Engineer: The target is a STAS domain-containing protein from Oceanispirochaeta, with this sequence: MPPKKQEVLELSGNLDIRQAEDLHETLKKLSSGKTNIVLDFSKAEDIDFAIVQLLFSFKKSLADQKRKLIFKDVNEKVESKIILCDFKSLLQEN

The starting minibinder is: LIEEIEEAAEKIFEDADDDDGAEELAEKLIELIEEATKEKKITIEELRFFFDITMYLFKRFAKNKKLRKKLRKLRKLLFERLQELFRLRFN

In silico complex, binder last:
């Protein structure tokens, strides 16, 4: 069987509430697709609470479609903020 | 109402050693932010400020089960408001 296609979204810089509309527009297009989604954090420097919550909402939407959200290359600063916000489940496998 | 939130936040940021006083102030701060979030006109900077305060309170009161429950409700309220302002829906 060929491997399942995955779409990759690269996230960069300081991910904060000011980017929420643009990020949401991108995530919404990905949500209308059919593949699992990889969020590539290799260039992400920081994240705020609003973006963490947005990603959690996206993860739920994908889970309803039996699709996975995969986190790649999350640095310690971003990871610690997600855990601190009581969103450990965001990083966990479905 | 924003000025009251700013003053309360400054006090809680400054008062590191008085956990009992800080808890009471945190409960008041949560109530004020809930009130402000219901305002008809809220700016994105104000909403970001409220999210920042909420994150700090999660950190400061990590072992306080009562406050964490209130903070989870506040987190949901803030995100619902953000969704209303920017139409952040997936379905």

Analyst: All the structures and outcomes here are computed predictions, plausible but unverified by measurement.

Engineer: Binder Ile44 rests against target Ile17, and binder Glu45 forms a salt bridge with target Arg18. Is the variant with I44F and E45D an improvement over the starting design?

Analyst: No, predicted binding is on par, so the starting design remains the current lead. Phe44 still meets target Ile17, and the shorter Asp45 still reaches target Arg18. Each replacement preserves the chemistry of its contact, which probably explains the tie.

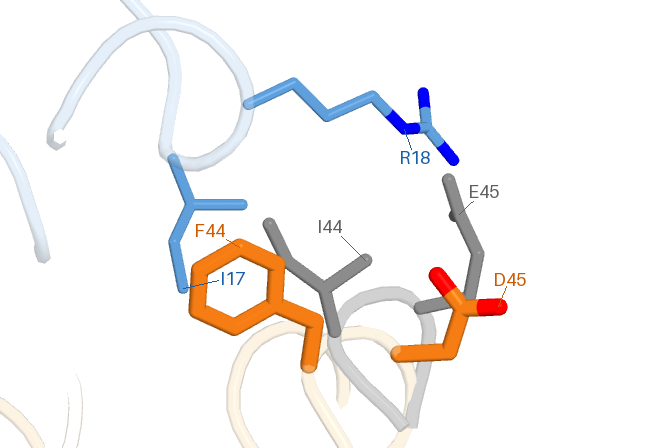
I44F and E45D beside target Ile17 and Arg18, with old side chains in gray, new ones in orange and target residues in blue. In every panel, a dashed line is a polar contact in that particular model; the discussion ignores those that don't recur across predictions.

Engineer: Leu88, in the binder's terminal loop, lies against target Ala20, His24 and Leu54. Could L88H weaken the interaction?

Analyst: Yes, it is predicted to weaken it. The variant has no reliable bound pose, so its contacts are unknown. A polar imidazole ring may be a poor substitute for leucine on this largely nonpolar patch.

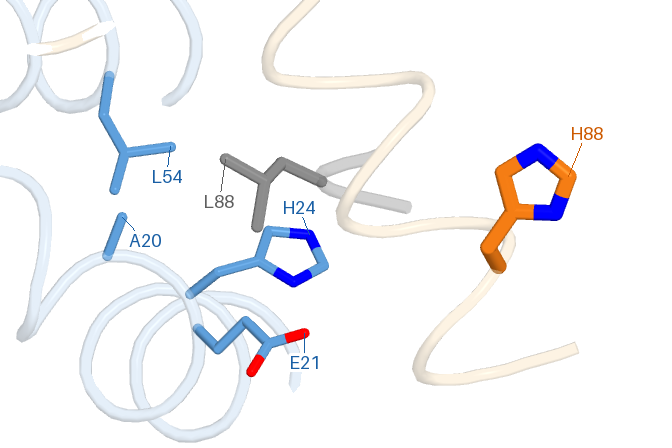
L88H laid onto the earlier design's pose, near target Ala20, Glu21, His24 and Leu54.

Engineer: In the same loop, Arg87 only grazes target His24, and Asn91 makes no lasting contact. What consequence do R87K and N91Q have for binding?

Analyst: None is predicted, and neither is kept. Lys87 and Gln91 stay just as peripheral, so these conservative replacements probably have little to disturb. Binder Leu82 picks up target Ala50 without evident benefit.

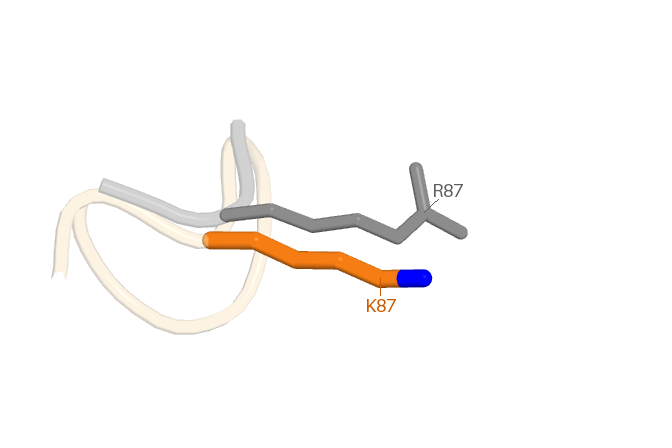
R87K, with no target residue near enough to be drawn.

Engineer: Thr54, on binder helix 3, touches target Phe49. Does the T54L variant represent an improvement in binding?

Analyst: No, modelled binding is neither better nor worse, and threonine stays. Binder Leu54 touches the same ring, and binder Leu82 gains target Ala50. Leucine is a reasonable partner for an aromatic ring, but shows no advantage in this design.

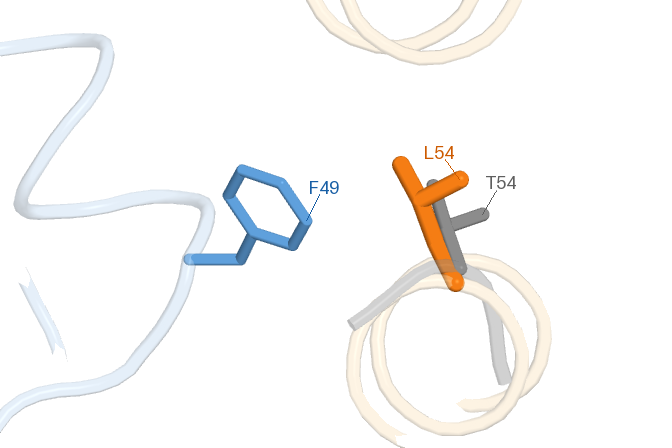
T54L beside target Phe49.

Engineer: Back to binder Leu88 and its contacts with target Ala20, His24 and Leu54. Which direction does binding move with L88N?

Analyst: Downward, in the prediction. Again the binder cannot be placed with confidence. Asparagine is close to leucine in shape but polar, so together with histidine it suggests that this position needs a hydrophobic side chain.

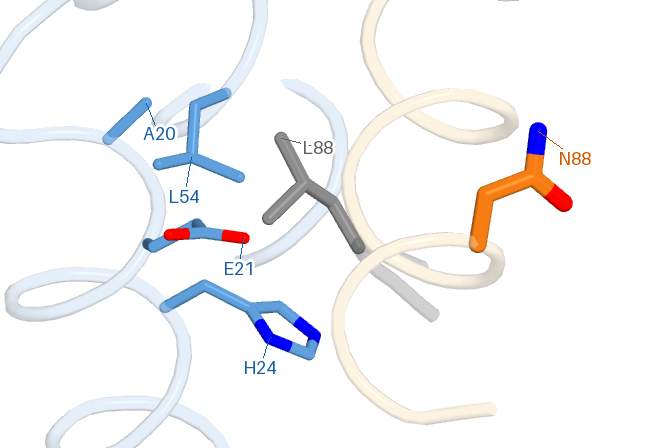
L88N laid onto the earlier design's pose, near target Ala20, Glu21, His24 and Leu54.

Engineer: Phe51, on binder helix 3, sits against target Ile17, Phe49 and Ala50, while binder Leu88 covers the patch around target His24. Is the variant with F51Y and L88I an improvement over the current lead?

Analyst: Yes, a large predicted improvement, and it becomes the current lead. Tyr51 retains the ring's contacts and adds packing and a hydrogen bond with target Gln53. Ile88 holds target His24 and Leu54 but leaves Ala20. Binder Arg75 gains a backbone hydrogen bond with target Gln53 and a salt bridge with target Asp86, and binder Leu82 meets target Ala50. The added hydroxyl is a plausible cause, though the two replacements cannot be separated here.

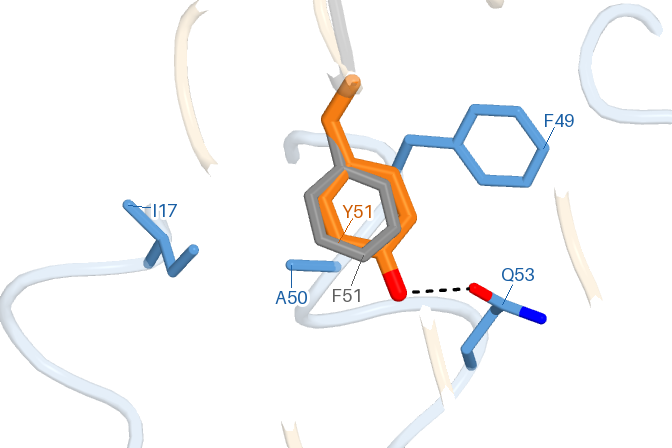
F51Y among target Ile17, Phe49, Ala50 and Gln53.

Engineer: Binder Tyr51 now bonds to target Gln53. Binder Arg89 has a backbone hydrogen bond to target His24 and sits near the like charge of target Lys28. Could Y51M with R89L weaken the interaction?

Analyst: Yes, it is expected to weaken it greatly. Met51 touches target Phe49 and Ala50 but loses Ile17 and Gln53. Leu89 keeps its backbone bond, while one from binder Phe90 to target Ser31 disappears. Losing tyrosine's ring and hydroxyl may outweigh any relief from charge repulsion, although R89L could share the blame.

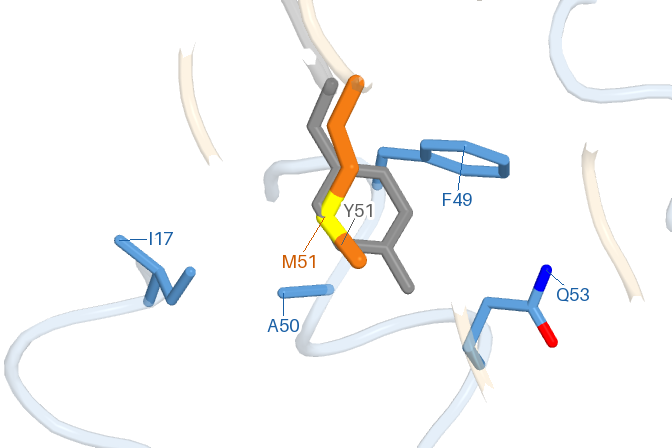
Y51M near target Ile17, Phe49, Ala50 and Gln53.

Engineer: Binder Thr54 still touches target Phe49. What consequence does T54L have in the current lead?

Analyst: Predicted binding becomes stronger, and the replacement is carried forward. Binder Leu54 lies against target Phe49, binder Arg75 gains packing with target Gln53, and binder Tyr51 loses target Ile17. The same replacement is neutral in the starting design, so the benefit of its larger nonpolar surface may depend on how Tyr51 and Ile88 seat the binder.

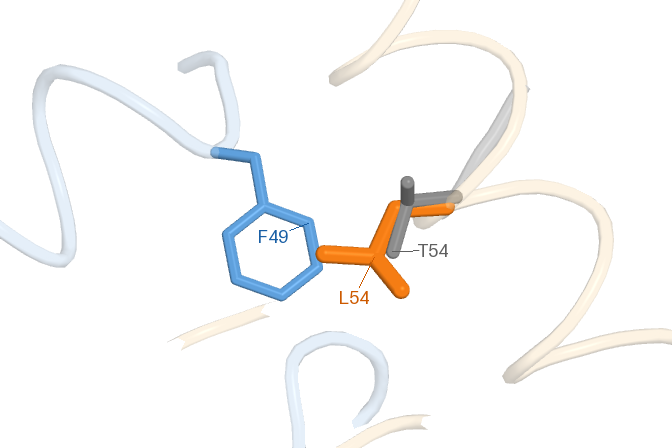
T54L next to target Phe49.

Engineer: Binder Tyr51 contacts target Phe49 and Ala50, and both packs and hydrogen-bonds with target Gln53. Does the Y51W variant represent an improvement?

Analyst: No, a large regression in computed binding. Trp51 retains only target Phe49. Binder Leu47 also loses target Ile17, binder Phe58 loses target Asp86, and binder Arg75 loses its backbone bond with target Gln53. Aromatic character seems insufficient: the indole is probably too bulky, and it lacks tyrosine's hydroxyl.

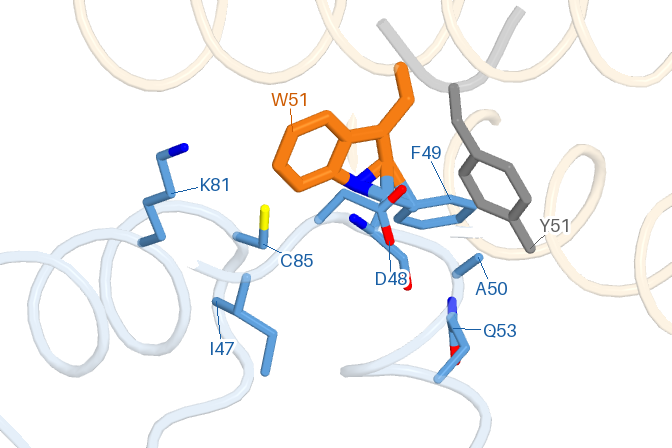
Y51W with nearby target residues including Phe49, Ala50, Gln53, Lys81 and Cys85.

Engineer: Phe86, on binder helix 4, touches target Ala20 and Glu21. Binder Phe90 nestles among target His24, Leu27, Lys28, Leu54, Ser57, Phe58 and Ser61, with a backbone bond to Ser31. Which direction does binding move with F86M and F90L?

Analyst: Downward, as modelled. Met86 keeps its partners and adds target His24, and binder Tyr51 regains target Ile17, but Leu90 leaves the pocket and touches only target Glu25. Leucine may be too small to fill that space, though neither replacement is tested alone.

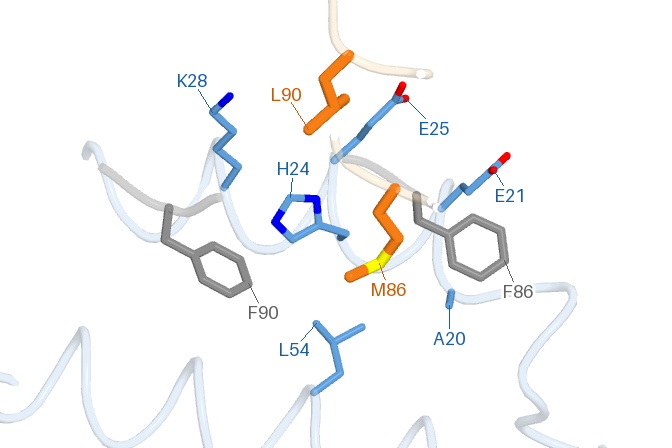
F90L and F86M, with the old binder laid onto the new pose, near target Ala20, Glu21, His24, Glu25, Lys28 and Leu54.

Engineer: Binder Ile88 rests on target His24 and Leu54. Is the I88F variant an improvement over the current lead?

Analyst: No, it's a predicted step backward. Phe88 keeps those partners and adds target Ala20, so the contacts alone don't explain it. Given the earlier variants, the site seems to prefer a medium-sized aliphatic side chain over a ring or a polar group.

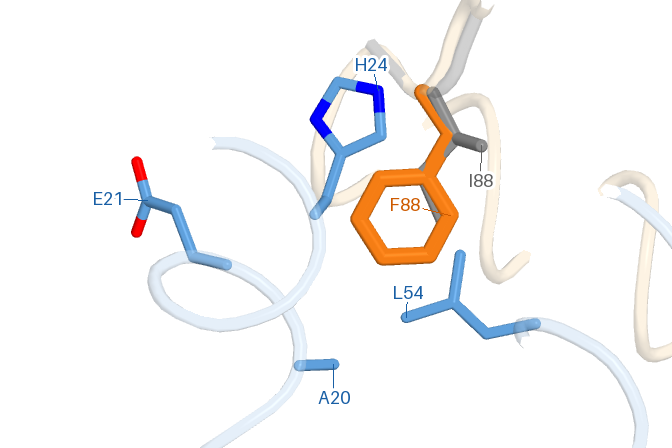
I88F near target Ala20, Glu21, His24 and Leu54.

Engineer: Binder Ile44 touches target Ile17, and binder Tyr51 engages target Phe49, Ala50 and Gln53. Could I44M with Y51M weaken the interaction?

Analyst: Yes, predicted binding falls sharply. Met44 reaches target Ile17 and Arg18, and binder Phe86 gains that isoleucine too. However, Met51 keeps only target Phe49 and Ala50, and binder Arg75 also lets go of target Gln53. Y51M is not isolated, but each variant that removes the tyrosine fares far worse, which points to its bond with that glutamine.

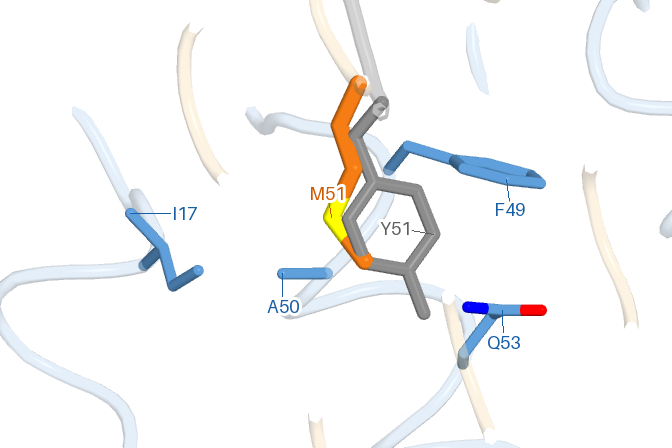
Y51M beside target Ile17, Phe49, Ala50 and Gln53.

Engineer: Met55, on binder helix 3, lies across target Phe49, Lys81, Leu84 and Cys85. Lys76, on binder helix 4, has no stable partner. What consequence do M55E and K76D have?

Analyst: Binding is predicted to strengthen, making this the current lead. Glu55 gives up target Leu84 and Cys85, keeps Phe49 and Lys81, and forms a salt bridge with that lysine. Asp76 just brushes target Gln53. Nearby packing shifts: binder Tyr51, for example, regains target Ile17 and keeps only its hydrogen bond with target Gln53. The new charge pair is a likely reason, but K76D may contribute.

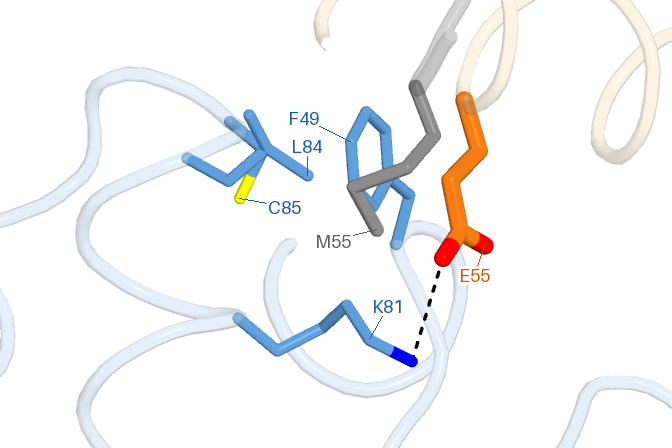
M55E near target Phe49, Lys81, Leu84 and Cys85.

Engineer: Binder Glu55 pairs with target Lys81, and binder Ile88 touches target His24 and Leu54. Does the variant with E55Y and I88K represent an improvement?

Analyst: No, a predicted regression. Tyr55 contacts target Phe49, Lys81 and Leu84 without a salt bridge, and Lys88 finds no lasting partner. Binder Leu47, Lys59 and Arg89 lose their links to target Ile17, Leu84 and His24, respectively. Removing the charge pair, putting a charge at a hydrophobic position, or both could be responsible.

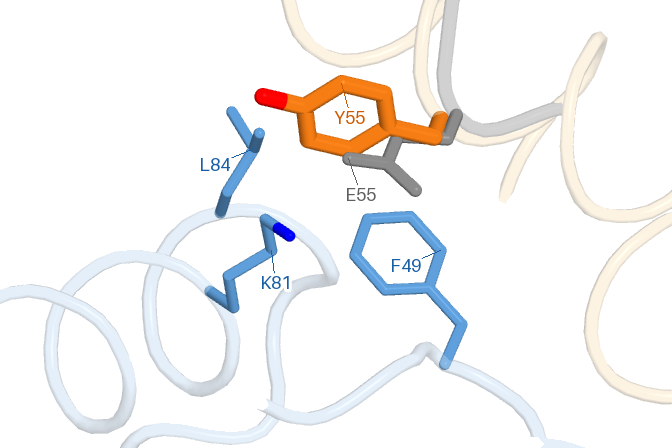
E55Y near target Phe49, Lys81 and Leu84.

Engineer: Arg72, on binder helix 4, leans on target Asp86 and forms a salt bridge with it. Which direction does binding move with R72I?

Analyst: Nowhere; the prediction stays flat, and arginine is retained. Ile72 touches the aspartate but cannot pair with its charge. That bridge may be dispensable because binder Arg68 also pairs with target Asp86.

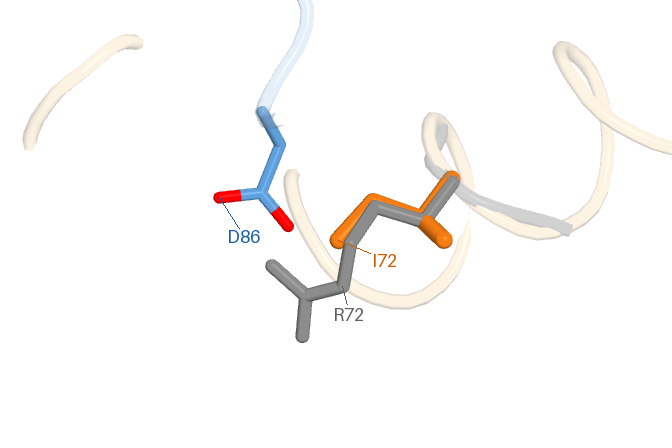
R72I beside target Asp86.

Engineer: Lys59, on binder helix 3, touches target Leu84, and binder Phe90 fills the pocket around target Leu27 and Phe58. Is the variant with K59Q and F90H an improvement over the current lead?

Analyst: No, modelled binding takes a step backward. Gln59 keeps target Leu84, but His90 merely skims target Lys28. Binder Ile88 loses target Leu54, and binder Arg89 loses its backbone bond to target His24, which binder Phe86 now touches. The pocket probably disfavors a smaller, polar ring, though an effect of K59Q cannot be excluded.

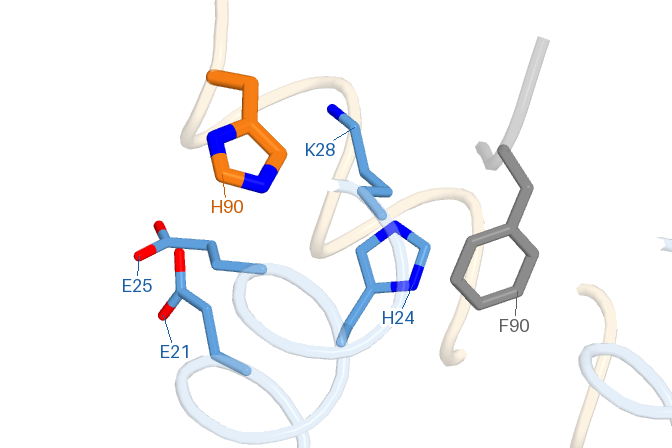
F90H, with the old binder laid onto the new pose, near target Glu21, His24, Glu25 and Lys28.

Engineer: With binder Lys59 still against target Leu84, could K59R weaken the interaction?

Analyst: Unlikely; predicted binding stays similar, and lysine remains. Arg59 preserves the contact, probably through its aliphatic stem. Its positive charge comes near target Lys81 without an apparent penalty.

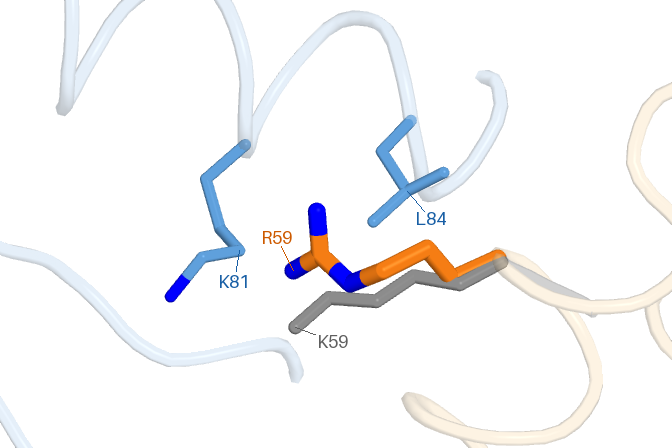
K59R near target Lys81 and Leu84.

Engineer: The binder's own Phe58, on helix 3, meets target Phe49, Leu84 and Cys85, while binder Arg87 grazes target His24. What consequence do F58M and R87G have?

Analyst: None; computed binding is unchanged, and neither is adopted. Met58 keeps target Phe49 and Cys85 but loses Leu84, while binder Arg75 gains packing with that cysteine. Gly87 remains marginal. Methionine seems hydrophobic enough to stand in for the ring.

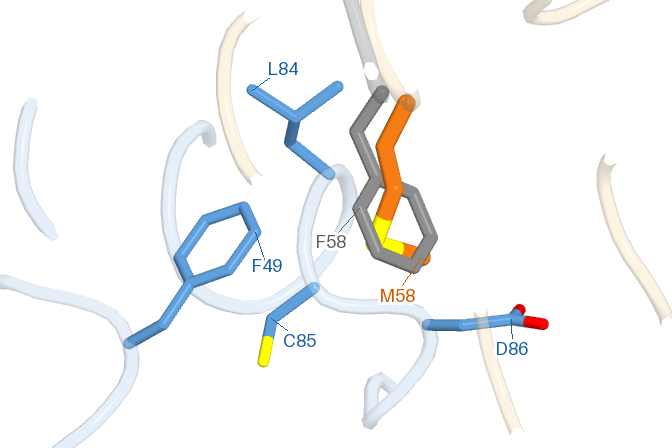
F58M near target Phe49, Leu84, Cys85 and Asp86.

Engineer: Starting from those same contacts of binder Phe58, which direction does binding move with F58M alone?

Analyst: It stays flat in the prediction, so the current lead stands. Met58 again touches target Phe49 and Cys85, and binder Arg75 again gains the cysteine. This suggests that F58M and R87G are each tolerated, with neither masking the other.

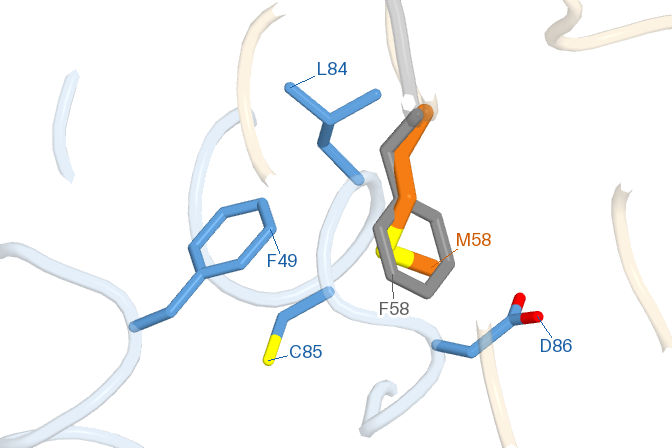
F58M beside target Phe49, Leu84, Cys85 and Asp86.

Engineer: Which design is best overall?

Analyst: The one carrying F51Y, T54L, M55E, K76D and L88I. It is predicted to bind far better than the start, with a confidently modelled interface. Its sequence is: LIEEIEEAAEKIFEDADDDDGAEELAEKLIELIEEATKEKKITIEELRFFYDILEYLFKRFAKNKKLRKKLRKLRDLLFERLQELFRIRFN

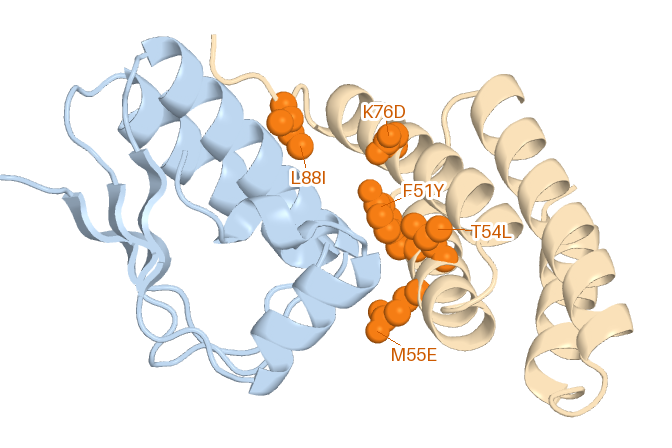
The whole final complex, with the target in pale blue, the binder in pale orange and side chains that differ from the start as orange spheres.

Engineer: What does this target want from a binder?

Analyst: The predictions favor two aromatic anchors. One is tyrosine at binder position 51, lying against target Phe49 and Ala50 while hydrogen-bonding to Gln53. The other is phenylalanine at binder position 90, in the pocket lined by target Leu27, Leu54 and Phe58, although that evidence comes from paired replacements.

Around them, they favor isoleucine or leucine at binder position 88, leucine at 54 once Tyr51 and Ile88 are present, and probably glutamate at 55, facing target Lys81. Binder position 58 accepts phenylalanine or methionine, and positions 44, 45, 59, 72, 87 and 91 show some tolerance. Binder Arg75 and Phe79 also engage target Gln53, but no variant tests them.

The choices to avoid, by these predictions, are methionine or tryptophan at binder position 51, polar, charged or aromatic side chains at 88, and probably smaller or more polar ones at 90.